# Mutating a minibinder against enoyl-CoA hydratase

The target was an enoyl-CoA hydratase from Hyphomicrobiales, possibly a single domain of it: MTAKSWAYEDFTEGASIDLGAKQVSAAEIIGFATEFDPQPMHLDEAAGKASILGGLAASGWHTCAIFMRMLCDAFLLDSTAQGAPGIDQVKWKKPVLAGDTLAGSTSVLARRLSKSRPQLGLVTLRSELFNQRGESVFELENTVMFLTRETGA

The starting design was a helical minibinder of 65 residues: MSREEYEERRRDLKRRIERLYFLLKTLYRQSGGNPSPEEARRMEFVVEFIEEVKAELAELEAAAQ

The site comprised target strands bearing Asp18, Gly20, Ala21, Gly104, Glu128 and Phe130, and the adjoining loop of Gln132, Arg133 and Gly134. The binder's first helix supplied most contacts, with its second helix alongside. All structures and effects on binding here were computed by a prediction model, not measured. Each mutant was compared with the current lead, initially the starting design.

## Phe22 to Tyr and Leu23 to Phe

Binder Phe22 lay against target Asp18, Gly104 and Phe130, and Leu23 against Phe130 and Gln132. The predicted interface was far less stable after these mutations. No reliable binding mode emerged, perhaps because the enlarged side chains crowded Phe130.

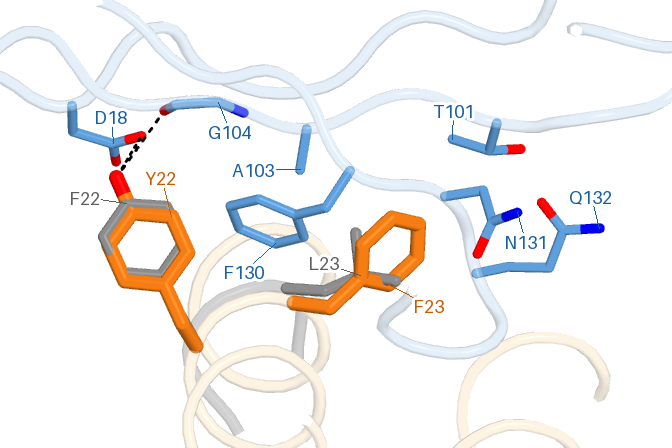
Phe22 to Tyr and Leu23 to Phe near target Asp18, Phe130 and Gln132, with old side chains gray, new ones orange and target residues blue. Here and below, any dashes link polar atoms that lie close in one sampled model; a bond that most other predictions lack is treated as absent in the text.

## Arg16 to Gln and Leu23 to Phe

Binder Arg16 hydrogen-bonded to the backbone of target Arg133, despite their like charges, and touched Gly134; Leu23 met Phe130 and Gln132. The modelled interaction lost much of its strength, and the binder could not be placed confidently. Phe23, shared with the previous mutant, was a suspect but was never tested alone.

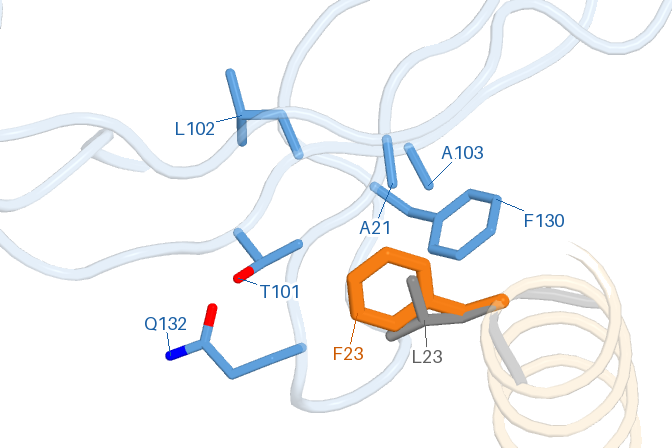
Leu23 to Phe near target Phe130 and Gln132.

## Arg29 to Met and Gln30 to Ala

Binder Arg29 formed a salt bridge with target Asp18, while Gln30 touched Gly20 and hydrogen-bonded to the Ala21 backbone. Predicted affinity was severely compromised, with no dependable pose. Neither replacement side chain could supply those polar links, which probably secured this end of the helix.

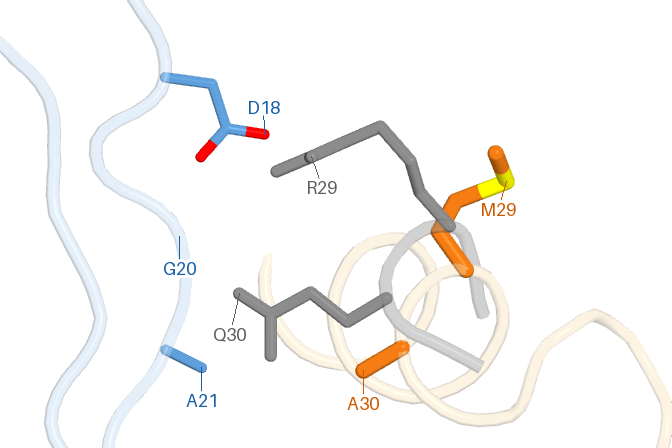
Arg29 to Met and Gln30 to Ala near target Asp18, Gly20 and Ala21.

## Leu20 to Phe and Phe22 to Ile

Binder Leu20 rested on target Arg133 and Gly134, and Phe22 on Asp18, Gly104 and Phe130. According to the prediction, the mutant held the target far worse. Its placement was uncertain, and either change of shape could have spoiled the fit.

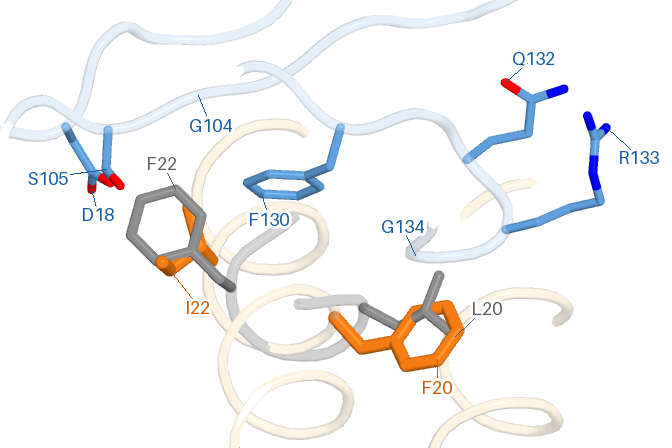
Leu20 to Phe and Phe22 to Ile near target Gly104, Phe130 and Arg133.

## Phe22 to Gln and Val53 to Leu

Binder Phe22 covered target Asp18, Gly104 and Phe130; Val53, on the second helix, had no persistent contact. The computed interface became more stable, and this mutant became the current lead.

Gln22 still touched Phe130 and hydrogen-bonded to target Ser105 and the Gly104 backbone, while Leu53 grazed Arg133. Binder Leu20 gained contact with Gln132, and Leu23 left Phe130. An amide plausibly suited these polar groups better than a ring did, although the mutations were not separated.

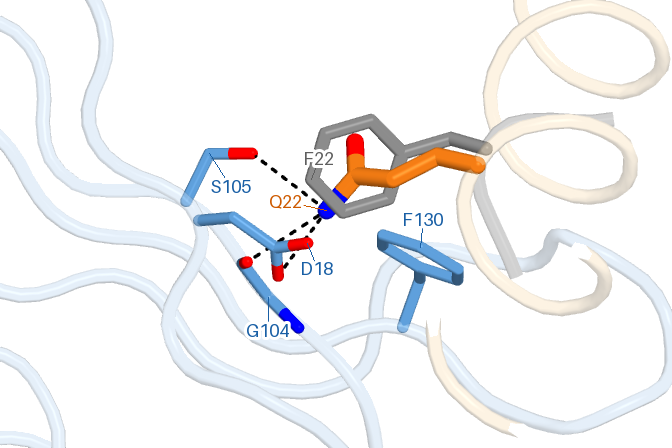
Phe22 to Gln near target Gly104, Ser105 and Phe130.

## Gln30 to Ser

Binder Gln30 lay against target Ala21 and hydrogen-bonded to its backbone. The predicted interaction lost strength against the current lead. Ser30 made no lasting contact, presumably because its hydroxyl could not reach as far.

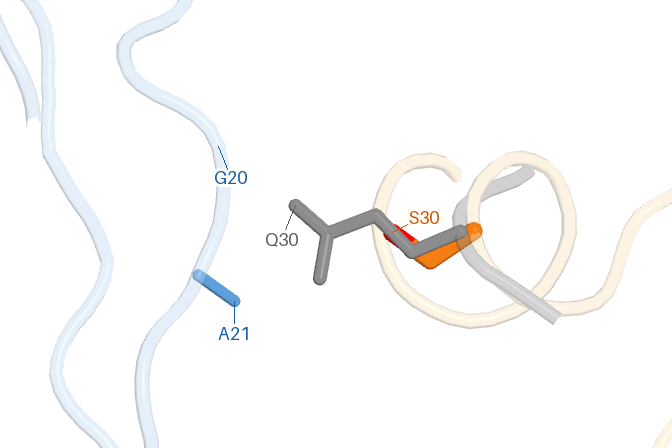
Gln30 to Ser near target Gly20 and Ala21.

## Glu44 to Asp

Binder Glu44, on the second helix, did not regularly touch the target. Expected affinity was roughly conserved, and the lead was unchanged. Asp44 kept the charge and likewise stayed clear of the target.

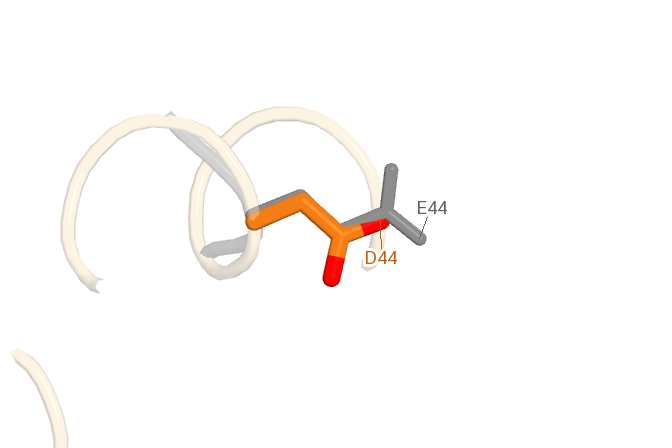
Glu44 to Asp, with no target residue close enough to draw.

## Arg16 to Pro

Binder Arg16 hydrogen-bonded to the target's Arg133 backbone and touched Gly134. The mutation made the binder far worse at holding the target in the model, leaving no credible pose. Proline could not donate that bond and probably also distorted the helix.

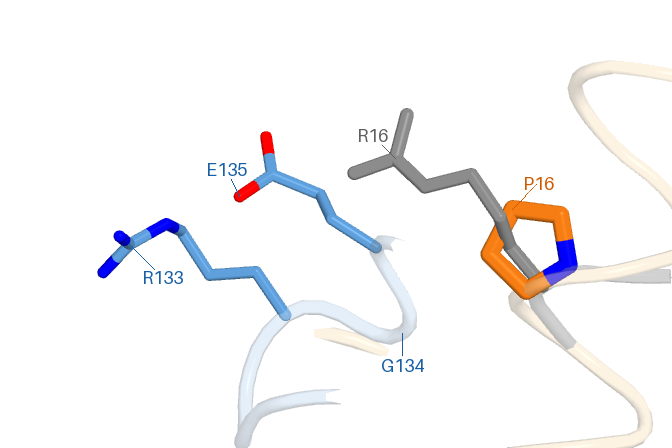
Arg16 to Pro near target Arg133 and Gly134.

## Arg15 to Trp and Thr26 to Ile

In the current lead, Arg15 formed a salt bridge with target Glu128, and Thr26 hydrogen-bonded to Asp18 while touching Gly20 and Ala21. The modelled interface became less stable. Trp15 and Ile26 packed against the same partners without those polar bonds, and binder Gln22 lost its bond to Gly104. Packing apparently compensated poorly beside the target's carboxylates.

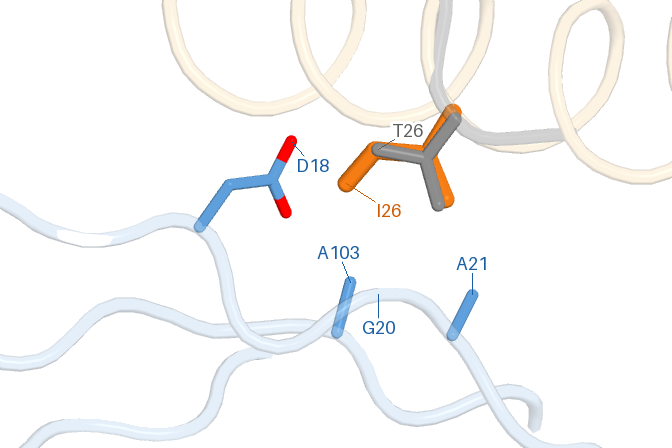
Thr26 to Ile near target Asp18, Gly20 and Ala21.

## Phe45 to Glu

Binder Phe45, on the second helix, leaned on target Gln132. The predicted interaction gained strength, and the mutant became the current lead. Glu45 had no stable contact, but binder Phe49 now reached Gln132. Removing one ring may have let the other settle closer, though the contacts did not fully explain the gain.

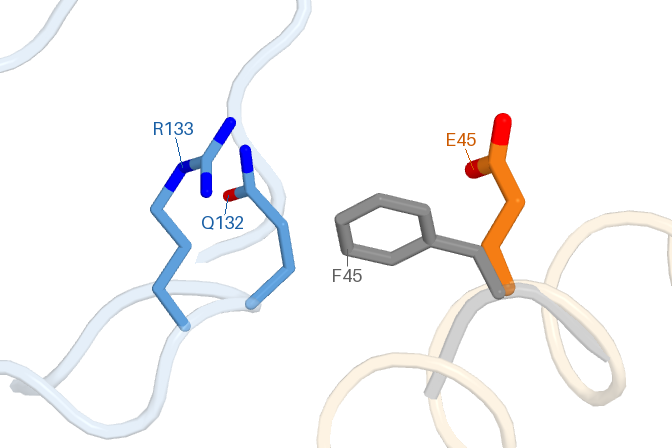
Phe45 to Glu near target Gln132 and Arg133.

## Arg16 to Asp and Leu23 to Gln

Binder Arg16 engaged the target's Arg133 backbone and Gly134, and Leu23 touched Gln132. Computed affinity was badly compromised. The binder adopted a different pose, with neither new residue in steady contact. Aspartate might seem a natural partner for Arg133, but it could not replace arginine as a hydrogen-bond donor; losing the leucine may also have mattered.

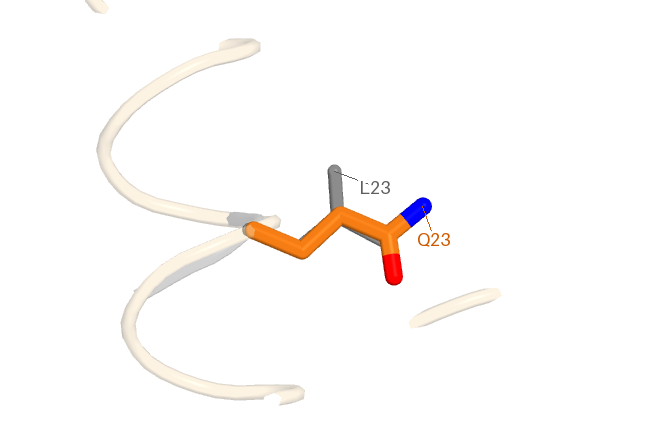
Leu23 to Gln, with no target residue close enough to draw.

## Arg19 to Phe and Leu20 to Ile

Binder Arg19 formed a salt bridge with target Glu128, lay on Phe130 and hydrogen-bonded to the Gly134 backbone. Leu20 spanned Gln132 to Gly134. The mutant was predicted to hold the target far worse. Phe19 retained only packing, and both Ile20 and binder Phe49 lost touch with Gln132. The missing polar bonds were a likely cause, though not an isolated one.

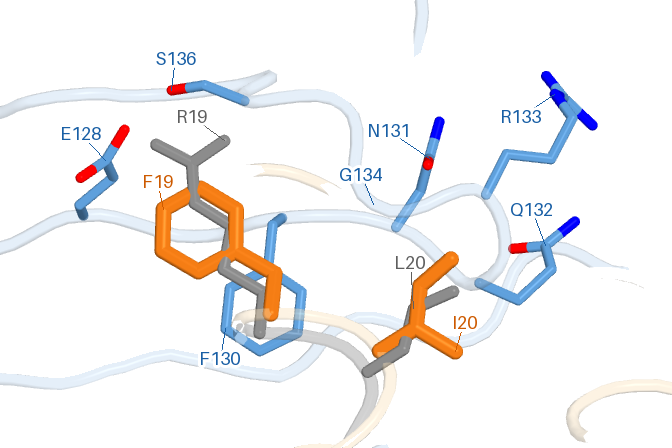
Arg19 to Phe and Leu20 to Ile near target Glu128, Phe130 and Gly134.

## Ala40 to Glu and Phe49 to Val

Binder Ala40 had no regular partner, while Phe49 touched target Gln132 and Arg133. The predicted interface was more stable, making this mutant the current lead.

Glu40 stayed clear of the target, and Val49 touched only Arg133. That arginine now formed a salt bridge with binder Glu52 and lay near the like charge of Arg16; binder Arg42 left target Gln23. The smaller valine may have made room for the bridge, but a contribution from Glu40 could not be excluded.

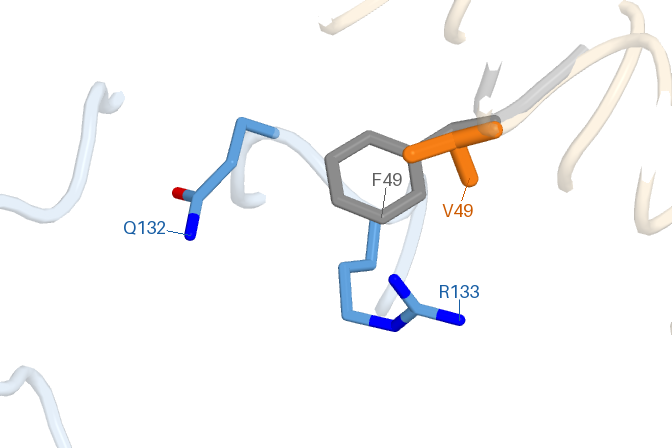
Phe49 to Val near target Gln132 and Arg133.

## Leu20 to Gln

Binder Leu20 lay along target Gln132, Arg133 and Gly134. The modelled interaction lost strength against the current lead. The pose changed and Gln20 found no steady partner, suggesting that leucine's nonpolar surface helped seat the loop.

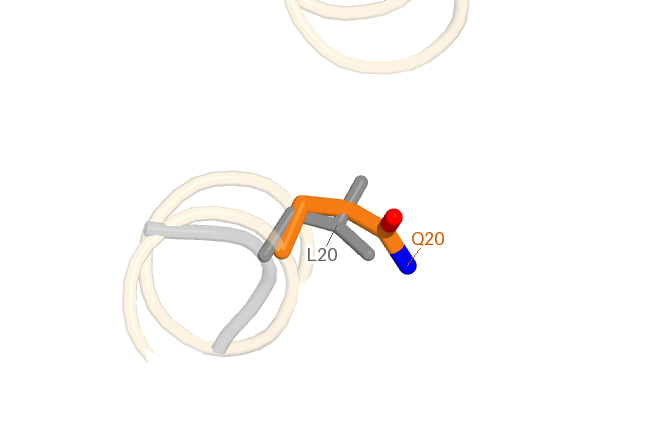
Leu20 to Gln, with no target residue close enough to draw.

## Leu20 to Ala and Glu44 to Asn

Binder Leu20 covered the target's loop, whereas Glu44 had no consistent contact. Predicted affinity fell sharply. Neither replacement engaged the target, although binder Arg42 regained target Gln23. Since position 44 had tolerated aspartate, the loss of leucine's bulk seemed the likelier cause.

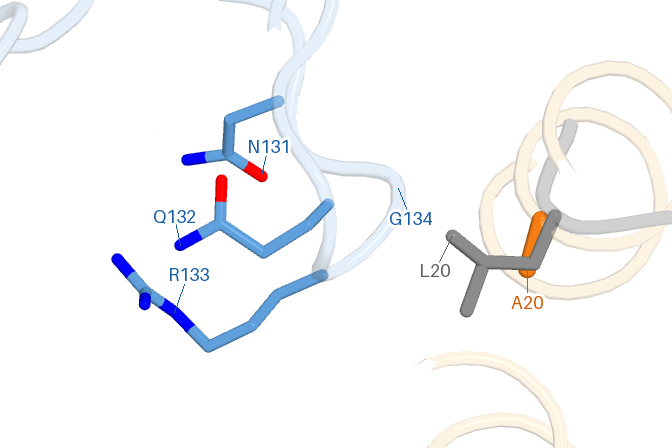
Leu20 to Ala near target Gln132, Arg133 and Gly134.

## Gln22 to Arg and Val49 to Tyr

Binder Gln22 hydrogen-bonded to the target's Gly104 backbone and touched Phe130; Val49 rested on Arg133. According to the prediction, the mutant held the target less well. Arg22 only brushed Ser105 and Phe130. Tyr49 reached Gln132 and Arg133, but Arg133 lost its bridge to binder Glu52 and moved out of range of Arg16. This fitted the idea that a ring at 49 obstructed the bridge, though Arg22 may have shared responsibility.

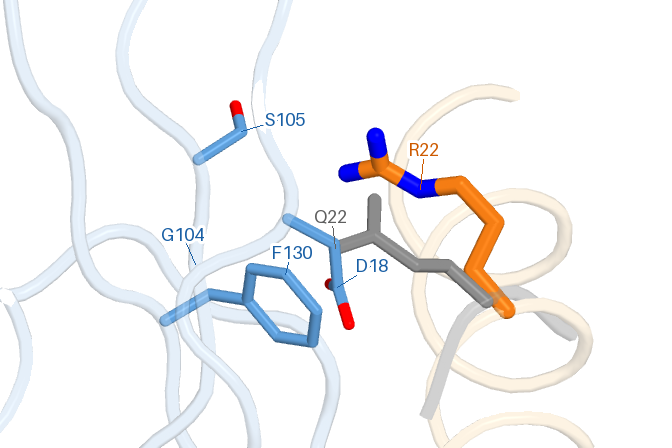
Gln22 to Arg near target Gly104, Ser105 and Phe130.

## Arg9 to Glu and Lys14 to Ile

Binder Arg9 and Lys14, on the first helix, made no sustained target contact. The computed interface was about as stable as before, so the current lead stood. Both replacements also stayed off the target, probably explaining the tolerance.

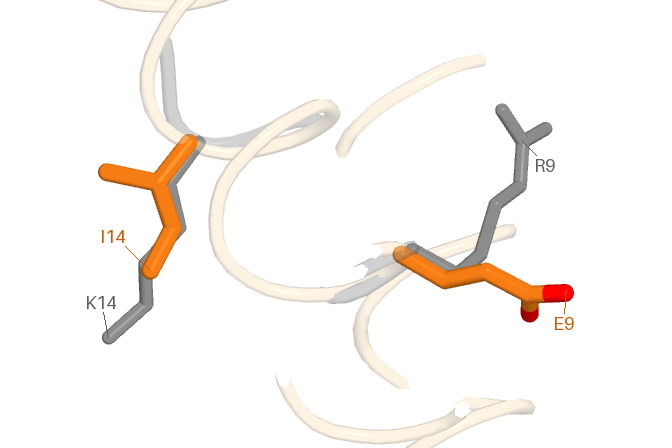
Arg9 to Glu and Lys14 to Ile, with no target residue close enough to draw.

## What the target favored

The best design carried Phe22 to Gln, Ala40 to Glu, Phe45 to Glu, Phe49 to Val and Val53 to Leu. Its interface was confidently modelled, and it was predicted to bind far better than the starting design.

Its sequence was: MSREEYEERRRDLKRRIERLYQLLKTLYRQSGGNPSPEEERRMEEVVEVIEELKAELAELEAAAQ

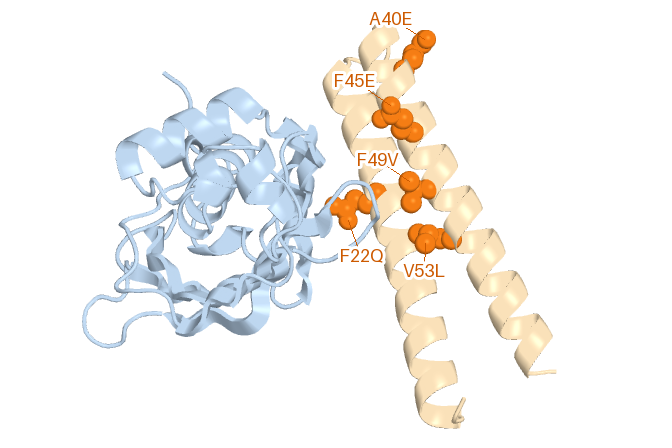
The final complex, with the target pale blue, the binder pale orange and side chains differing from the start as orange spheres.

The predictions favored a first helix that matched the target's carboxylates and exposed backbone with polar side chains. Binder Arg19 served target Glu128 and Gly134, Arg16 the Arg133 backbone, and Thr26 and Arg29 served Asp18. Glutamines at 22 and 30 reached the backbones of Gly104 and Ala21. Leucines at 20 and 23 supplied packing against the loop. On the second helix, the predictions favored glutamate over phenylalanine at 45, and a small nonpolar residue at 49 beside Glu52, which paired with target Arg133.

They disfavored proline at 16, a short side chain at 30, and a polar or small one at 20. Mutants that traded polar bonds for hydrophobic packing or put rings at 20 or 23 also fared poorly, although these changes came only in pairs.